# A nanobody interface on ComK

An aspartate in a loop of competence protein ComK is the landmark of this site, a charged residue beside a largely nonpolar stretch of strands. ComK, from Bacillales, is the target, and the binder is a nanobody (VHH). Every structure and outcome here reflects a computed view of the interface, and none is a laboratory measurement.

Target sequence: MQKNYYVEKKMILMMGEYDHYGKQCARVMAGKSSFLVDRTPLQLLDDTLTYIGFDLRGAMASAKLILGERAWCPIIVNPYLGICLFPNKSPYNADCIWFNPEHIVRTKALRNKTEVELSNGLSIIVDSKLTFFNNRIHKANQLMQISMERGNHPGPILFCLEPKKRHQITKEKTGKYNFSNLADSQKIKESIGSID

Starting nanobody: QVQLVESGGGLVQPGGSLRLSCAASGRGFSRLTMNWVRQPPGKGLEWVSGINFSGSLKTYADSVEGRFTIIRDNDKKMVYLQMTSLKTEDTAVYYCAKGSLFFNEDELDYEGQGTQVTVSS

Predicted starting complex, target first:
Amino acid sequence: MQKNYYVEKKMILMMGEYDHYGKQCARVMAGKSSFLVDRTPLQLLDDTLTYIGFDLRGAMASAKLILGERAWCPIIVNPYLGICLFPNKSPYNADCIWFNPEHIVRTKALRNKTEVELSNGLSIIVDSKLTFFNNRIHKANQLMQISMERGNHPGPILFCLEPKKRHQITKEKTGKYNFSNLADSQKIKESIGSID
Amino acid sequence: QVQLVESGGGLVQPGGSLRLSCAASGRGFSRLTMNWVRQPPGKGLEWVSGINFSGSLKTYADSVEGRFTIIRDNDKKMVYLQMTSLKTEDTAVYYCAKGSLFFNEDELDYEGQGTQVTVSS
């Protein structure tokens, strides 16, 4: 059993699984391999996010805000690699499965459940109606698209600070600091990516 | 430690149906991932189907998908394999096994005698 794992592009899915002692761990499928990680799925997601300077609480909160959803939101786990995962049910349920939509080849209704064909050739049957499952895929793709668009265009860039000479800090010969020399010229270049 | 006993095998004609049972004893069954494997005559073990601890996720080998259904009852500590549209190539000894749901290796933990399924005219 691995001690750590960071979500990578080849990860297909992960889910909770109990180890020999009844401890909840994360079962990870990547490529044609699966392995158990000594972290819960939520801990594993948070580990991945904190490794690159984010956290799970923030990722969940931003996803809810962006999508206008209250629960079961997908999350961006790594915006640099474009990795977004979605849960098939509440993330706090012990049997929640986190899917990477890039590794879902096909979905098909099977009565009131969903058959999912994965990129490694395995087909699984998930206890979720097809329309709900496909909506989760759509929401994950939507989250990634909106987040990347906003990241490239962080909204109306409106930088209207007039040059002000007051209270500037530059290192003077007396050991004091005064930025007025550079601040006036740099304020003309205002709002370069600073409105959020 | 969980111990497993298979039953419900028998002789059946092609196209017939059969339900295999796996009775578990001991603690912790409701947290185990469970599988069915089979050994056809003169061949190695072949994975058939798996079910996670809650029963919310099921997997099937391509050769049985659409014909077999895996079911668990955690209150009764039972796993079942409902087989329909049986074919002669389904003839095998069937074992119920503990193990990971998405294993890619021959690593399954089975201890029972298995139950013989024979599909012939």

Numbering is sequential along each chain and follows no antibody scheme. The aspartate is ComK Asp95, and it faces the nanobody's second binding loop, CDR2. The nanobody strand leaving that loop runs alongside ComK Ile124 and Ile125, while CDR1 reaches ComK Tyr18 and CDR3 covers a patch around ComK Met15. Each mutant is built on the best design so far, the incumbent, and compared with it.

## The nonpolar surface and the Asp95 loop

Scoring of p.Leu57Ile, p.Ser100Val and p.Leu101Tyr together places the mutant far below the starting design in predicted binding. Beforehand, binder Leu57 rests against ComK Ile97, Leu101 covers ComK Met15, and Ser100 grazes ComK Arg27 and Ser34. The mutant has no reliable placement, so its new contacts are unknown. Isoleucine and valine both branch close to the backbone, and tyrosine is bulkier and more polar than leucine. Any of these could disturb the fit, but their effects cannot be separated. The starting design remains the incumbent.

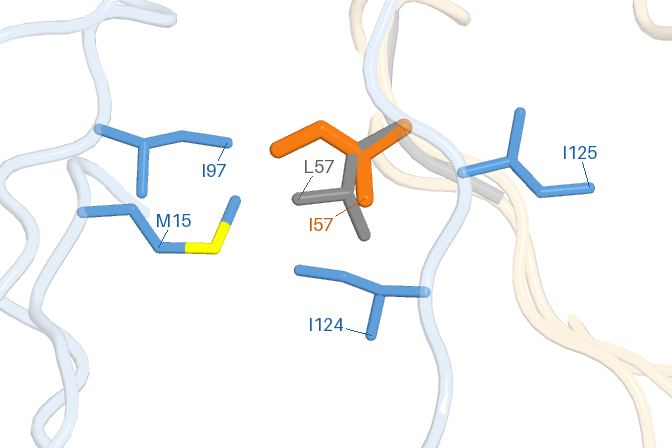
The p.Leu57Ile change is laid onto the earlier design's pose near ComK Met15, Ile97, Ile124 and Ile125, with the old side chain gray, the new one orange and target residues blue. The close-ups each come from a single predicted structure, whose polar contacts are dashed; the description keeps to bonds found in a majority of the models.

Swap in p.Ser54Gly and the nanobody ends up a stronger predicted binder. Its Ser54, in the CDR2 turn, lies against ComK Asp95 and hydrogen-bonds to it, whereas glycine makes only glancing contact. The neighbours take over: binder Asn52 gains a hydrogen bond to Asp95, and binder Ser56 adds bonds involving its own backbone and that of the aspartate. Glycine needs little room and allows unusual backbone angles, so it probably lets the turn settle more closely around the carboxylate. This mutant becomes the incumbent.

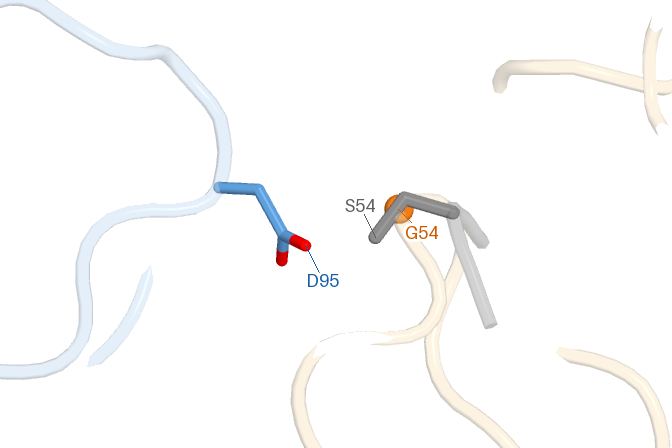
The p.Ser54Gly change is shown beside ComK Asp95.

## CDR3 and the neighbouring turn

Predicted binding after p.Asp109Glu is about the same. Binder position 109 lies near the end of CDR3, and neither side chain keeps a lasting contact with ComK. Lengthening an acid that has no partner plausibly matters little, and the change is not kept.

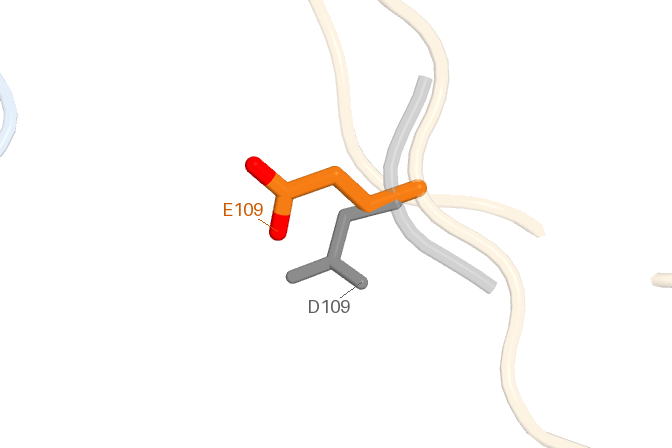
The p.Asp109Glu change is shown with no target residue close enough to draw.

Should p.Phe103Gly be made, recognition of the target is expected to continue much as before. Neither Phe103 nor its replacement engages ComK steadily. Next door in CDR3, binder Phe102 loses its backbone hydrogen bond to ComK Ser34, which suggests that this bond contributes little. The incumbent keeps Phe103.

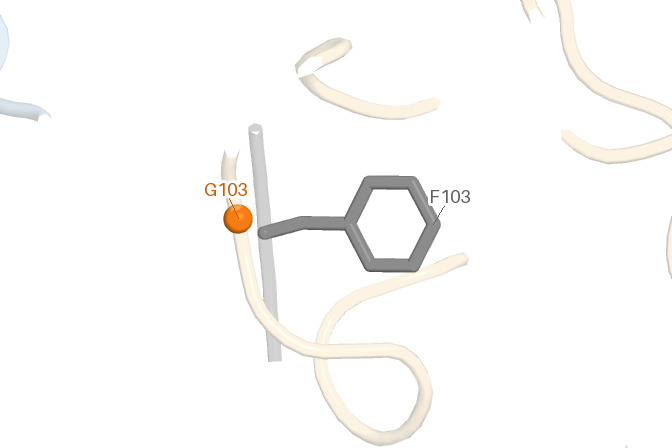
The p.Phe103Gly change appears alone, with no ComK residue within drawing range.

Scoring of p.Asn52Tyr, p.Gly54Tyr and p.Ser100Glu as a group puts predicted binding far below the incumbent's. In the incumbent, Asn52 hydrogen-bonds to ComK Asp95, Gly54 skims the same residue, and Ser100 in CDR3 now hydrogen-bonds to ComK Glu17 and Arg27. No dependable arrangement emerges for the mutant. The tyrosine rings may crowd the turn, and the new glutamate may be repelled by Glu17 despite the nearby arginine. No single change can be blamed, and all are dropped.

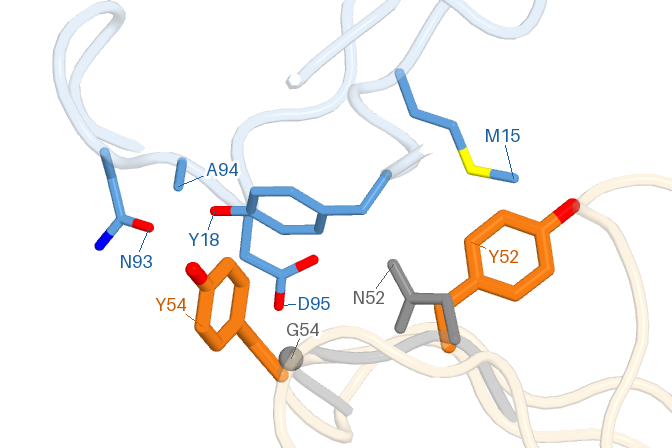
The p.Asn52Tyr and p.Gly54Tyr changes are laid onto the earlier design's pose beside ComK Met15, Tyr18, Asn93, Ala94 and Asp95.

Swap in p.Phe102Glu and the modelled binder ends up far weaker. Its Phe102 nestles among ComK Met15, Met29 and Leu122, with a backbone hydrogen bond to ComK Ser34. With glutamate there, the complex cannot be placed with confidence. Since the Ser34 bond disappears at little cost in p.Phe103Gly, the likely problem is the side chain: a carboxylate is costly to bury and cannot replace an aromatic ring on a nonpolar patch. Phe102 stays.

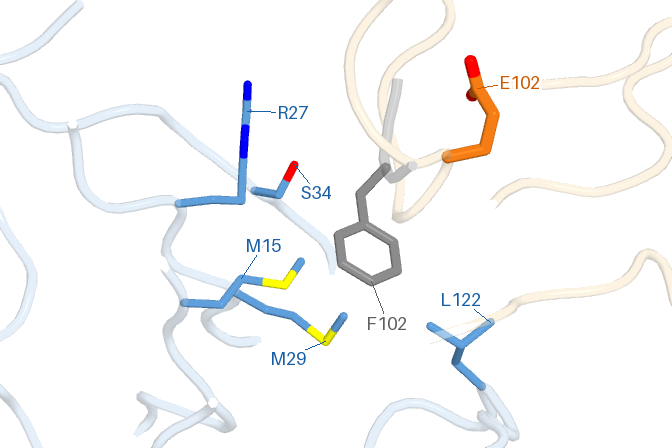
The p.Phe102Glu change is shown among ComK Met15, Arg27, Met29, Ser34 and Leu122.

## The CDR2 turn

Computed binding after p.Gly55Gln is weaker. Glycine and glutamine at this binder position both only brush ComK Asp95 and Asp127, so the contacts do not explain the decline. The turn may prefer a backbone shape that comes more easily to glycine, which is retained.

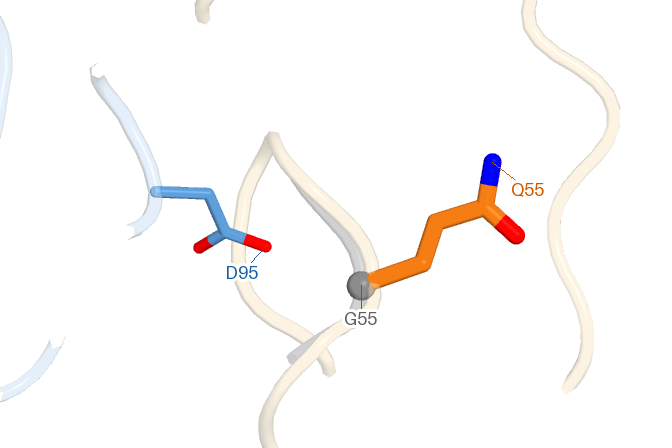
The p.Gly55Gln change is shown next to ComK Asp95.

Should p.Gly54His be made, recognition of ComK is predicted to deteriorate sharply. Binder Gly54 makes only light contact with ComK Asp95, and the histidine mutant finds no convincing position on the target. An imidazole ring probably obstructs the close approach that lets the rest of the turn bond to the aspartate. The incumbent stands.

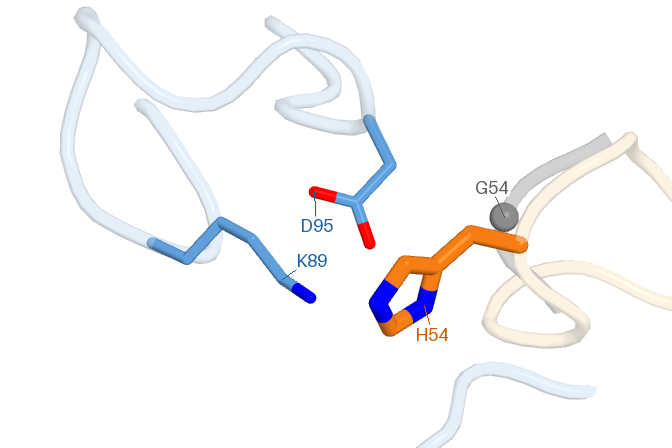
The p.Gly54His change is shown with ComK Lys89 and Asp95.

Scoring of p.Gly54Arg against the target predicts binding far below the incumbent's. Arginine might seem a natural partner for ComK Asp95, which glycine merely grazes, but there is no trustworthy complex in which to look for a salt bridge. Glycine outperforms serine at this binder position, and histidine and arginine each fare very poorly, so space or backbone freedom seems to matter more than complementary charge. Gly54 stays.

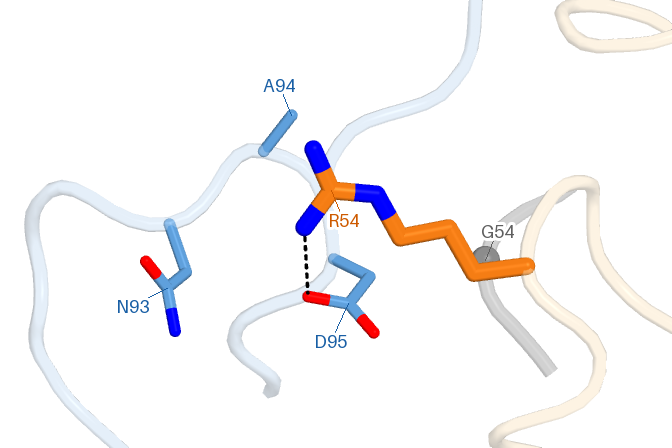
The p.Gly54Arg change is shown with ComK Asn93, Ala94 and Asp95.

Swap in p.Phe53Arg, p.Gly54Ser and p.Lys58Glu together and predicted binding ends up far weaker. In the incumbent, Phe53 lies against ComK Tyr18, Ala94 and Asp95, while Lys58 pairs its backbone with ComK Ile125 and sits near the like charge of ComK Lys113. The mutant's placement is too uncertain to give new contacts. Ser54 restores the less favorable starting residue, but the starting design still forms a defined interface with it. Losing the Phe53 ring is a plausible further cost, although the glutamate cannot be cleared just because its charge should suit Lys113. None of the changes is kept.

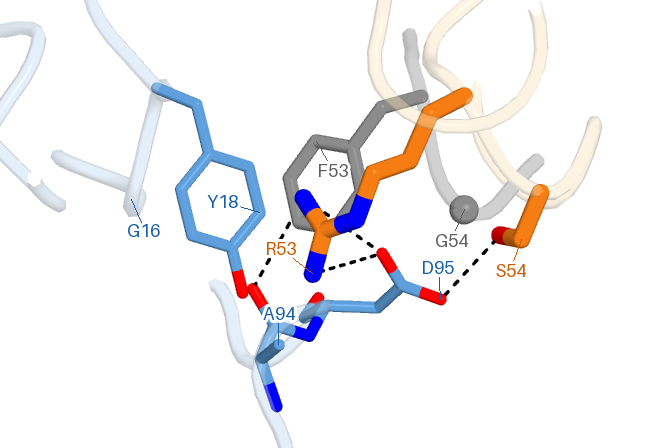
The p.Phe53Arg and p.Gly54Ser changes are shown with ComK Gly16, Tyr18, Ala94 and Asp95.

Modelled binding after p.Ser56Glu is far weaker. Binder Ser56 hydrogen-bonds to both the side chain and the backbone of ComK Asp95, and its backbone pairs with that of ComK Asp127. The glutamate mutant yields no reliable complex. A longer, negatively charged side chain near these aspartates probably brings crowding and repulsion, while also removing the hydroxyl donor. The incumbent keeps Ser56.

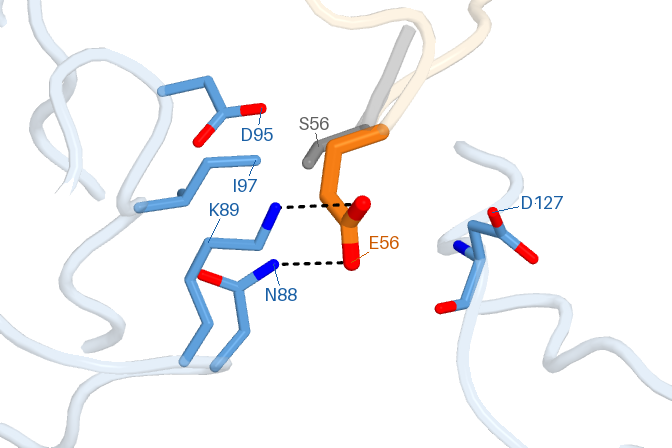
The p.Ser56Glu change is shown among ComK Asn88, Lys89, Asp95, Ile97 and Asp127.

## The paired strands and the CDR3 rim

Should p.Lys58Ile be made, recognition of the target is expected to improve. Binder Lys58 holds a positive charge close to ComK Lys113. Isoleucine keeps the backbone hydrogen bond to ComK Ile125 and settles its side chain against both Ile125 and Lys113, so the gain probably comes from trading repulsion for nonpolar contact. Elsewhere, binder Gly55 gains a backbone hydrogen bond to ComK Asp95 and binder Ser56 meets ComK Ile97, while the bond from binder Phe102 to ComK Ser34 is lost. This mutant becomes the incumbent.

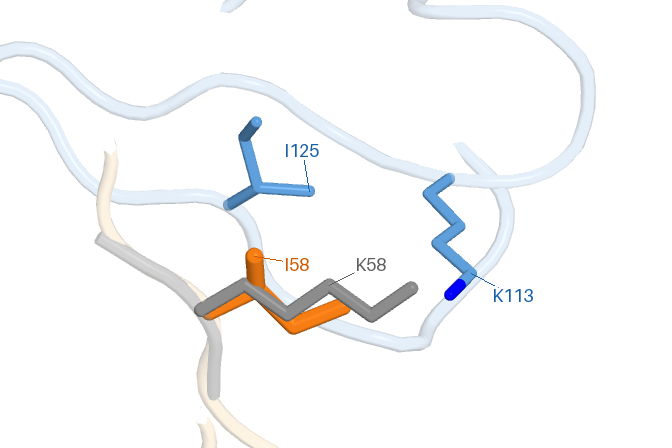
The p.Lys58Ile change is shown beside ComK Lys113 and Ile125.

Scoring of p.Asp109Glu on this new background places it roughly level with the incumbent in predicted binding. Once again, neither acid at this CDR3 position has a persistent partner on ComK, and the incumbent is unchanged.

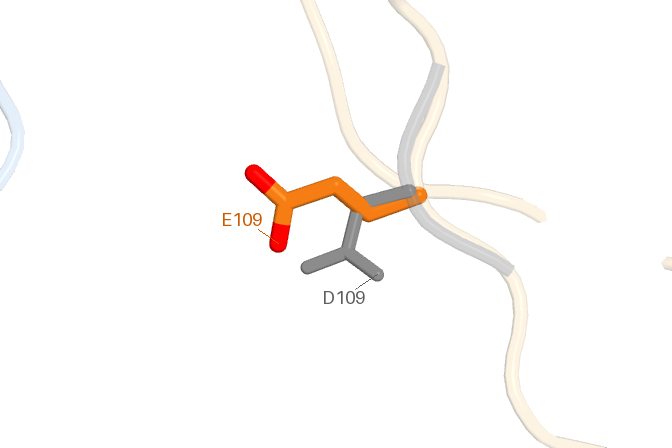
The p.Asp109Glu change is shown without target residues, as none lies near enough.

Swap in p.Ile58Leu, p.Glu105Leu and p.Asp109Glu together and the nanobody ends up a stronger predicted binder. Its Leu58 keeps the backbone bond and side-chain contact with ComK Ile125 but no longer leans on ComK Lys113. In CDR3, position 105 has no steady contact before or after, and Glu109 now just reaches ComK His20. These small differences do not clearly explain the gain. Since p.Asp109Glu alone is about neutral, the other changes or the combination seem more likely to be responsible, but nothing separates them. All three pass into the new incumbent.

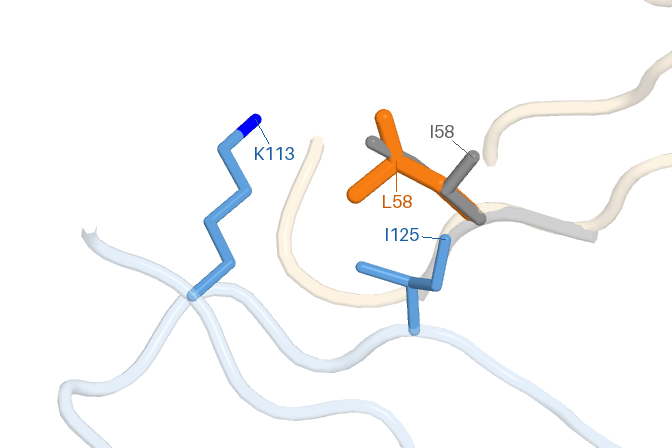
The p.Ile58Leu change is shown beside ComK Lys113 and Ile125.

Predicted binding after p.Leu57Phe is weaker. Binder Leu57 by now fits against ComK Met15, Ile97 and Ile124, and phenylalanine keeps these partners while adding ComK Leu13. The surroundings shift as well. Binder Thr69 gains a hydrogen bond to ComK Arg111, binder Phe102 leaves ComK Ile124 and meets ComK Arg27 and Ser34, and binder Ser56 loses its bond to the backbone of ComK Asp95. The larger ring appears to nudge the interface out of its preferred fit, at a cost the added contacts do not repay. Leu57 stays.

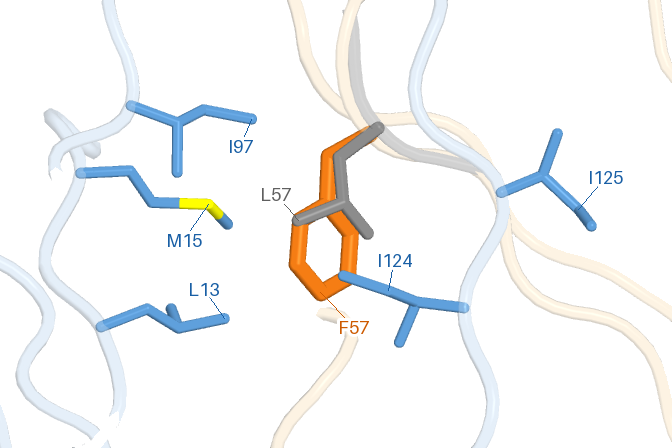
The p.Leu57Phe change is shown among ComK Leu13, Met15, Ile97, Ile124 and Ile125.

## The flanks at ComK Tyr18 and Lys89

Should p.Arg31Met be made, recognition of ComK is predicted to deteriorate. Binder Arg31, in CDR1, lies along ComK Tyr18 and hydrogen-bonds to the backbone of ComK Gly22. Methionine touches both residues, but its side chain cannot donate that bond. In CDR2, Gly55 also loses its backbone bond to ComK Asp95, and Ser56 loses contact with ComK Ile97. The arginine may therefore help set the angle of the whole binder, and it is retained.

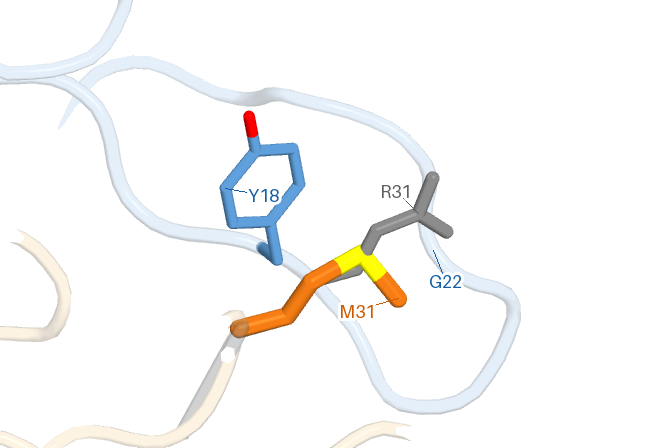
The p.Arg31Met change is shown with ComK Tyr18 and Gly22.

Scoring of p.Ser56Arg puts its predicted binding far below the incumbent's. Binder Ser56 at this stage hydrogen-bonds to ComK Lys89 and Asp95 and rests on ComK Ile97. Arginine keeps the backbone pairing with ComK Asp127, lies against Asp127 and Lys89, and forms a salt bridge with Asp95. However, it brings positive charge close to Lys89 and gives up serine's close network, while binder Asn52 and Gly55 lose their own bonds to Asp95. Because glutamate also fares very poorly here, the position seems to need a small polar residue more than either charge. The change is not kept.

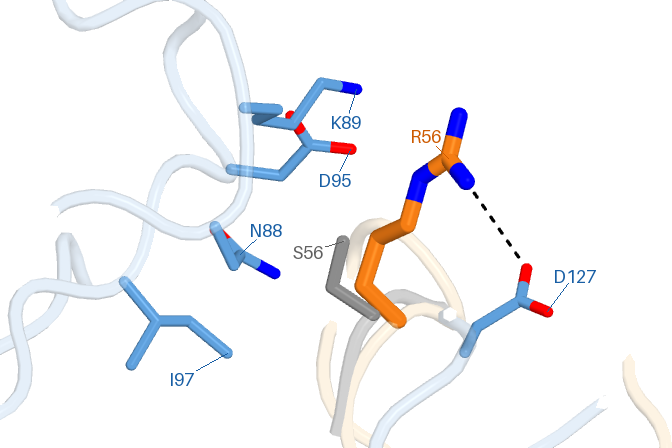
The p.Ser56Arg change is shown among ComK Asn88, Lys89, Asp95, Ile97 and Asp127.

## The whole interface

The best design overall carries p.Ser54Gly, p.Lys58Leu, p.Glu105Leu and p.Asp109Glu relative to the start. Its predicted binding is far better than that of the starting nanobody, and its interface is modelled with confidence.

Final nanobody: QVQLVESGGGLVQPGGSLRLSCAASGRGFSRLTMNWVRQPPGKGLEWVSGINFGGSLLTYADSVEGRFTIIRDNDKKMVYLQMTSLKTEDTAVYYCAKGSLFFNLDELEYEGQGTQVTVSS

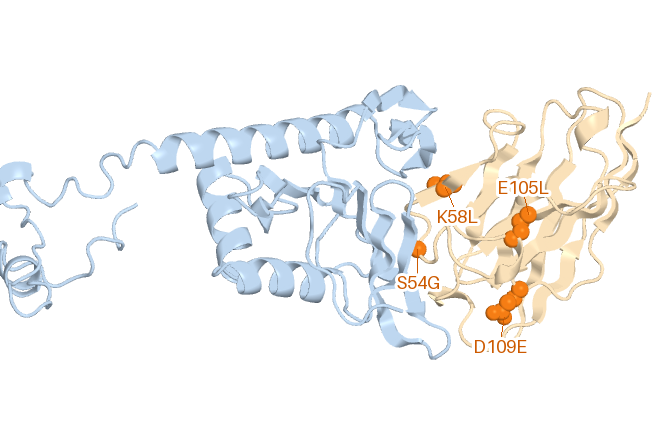
The whole final complex is shown with ComK pale blue, the nanobody pale orange and the side chains that differ from the start as orange spheres.

Around ComK Asp95, the predictions favor a compact turn that supplies neutral hydrogen bonds. Binder Asn52, the backbone of Gly55 and Ser56 provide them, and glycine at 54 appears to make room. Along ComK Ile125, they favor backbone pairing with an aliphatic residue at binder position 58, either isoleucine or, in the combination tried, leucine. Binder Thr59 and Tyr60 extend that contact but are untested.

On the nonpolar surface around ComK Met15, the favored binder has an aromatic ring at 102 and leucine at 57. Its Leu101 joins that patch and its Phe53 lies against ComK Tyr18, though neither is changed alone. At binder position 31, the preference is for arginine, which can both cover Tyr18 and donate a hydrogen bond to the target backbone. Binder positions 103 and 109 tolerate the changes tried.

The predictions argue against larger side chains at binder positions 54 and 55, long charged ones at 56, a ring at 57, a positive charge at 58 and an acid at 102. They favor preserving the close fit around ComK Asp95 over adding a salt bridge or extra contact that disturbs it.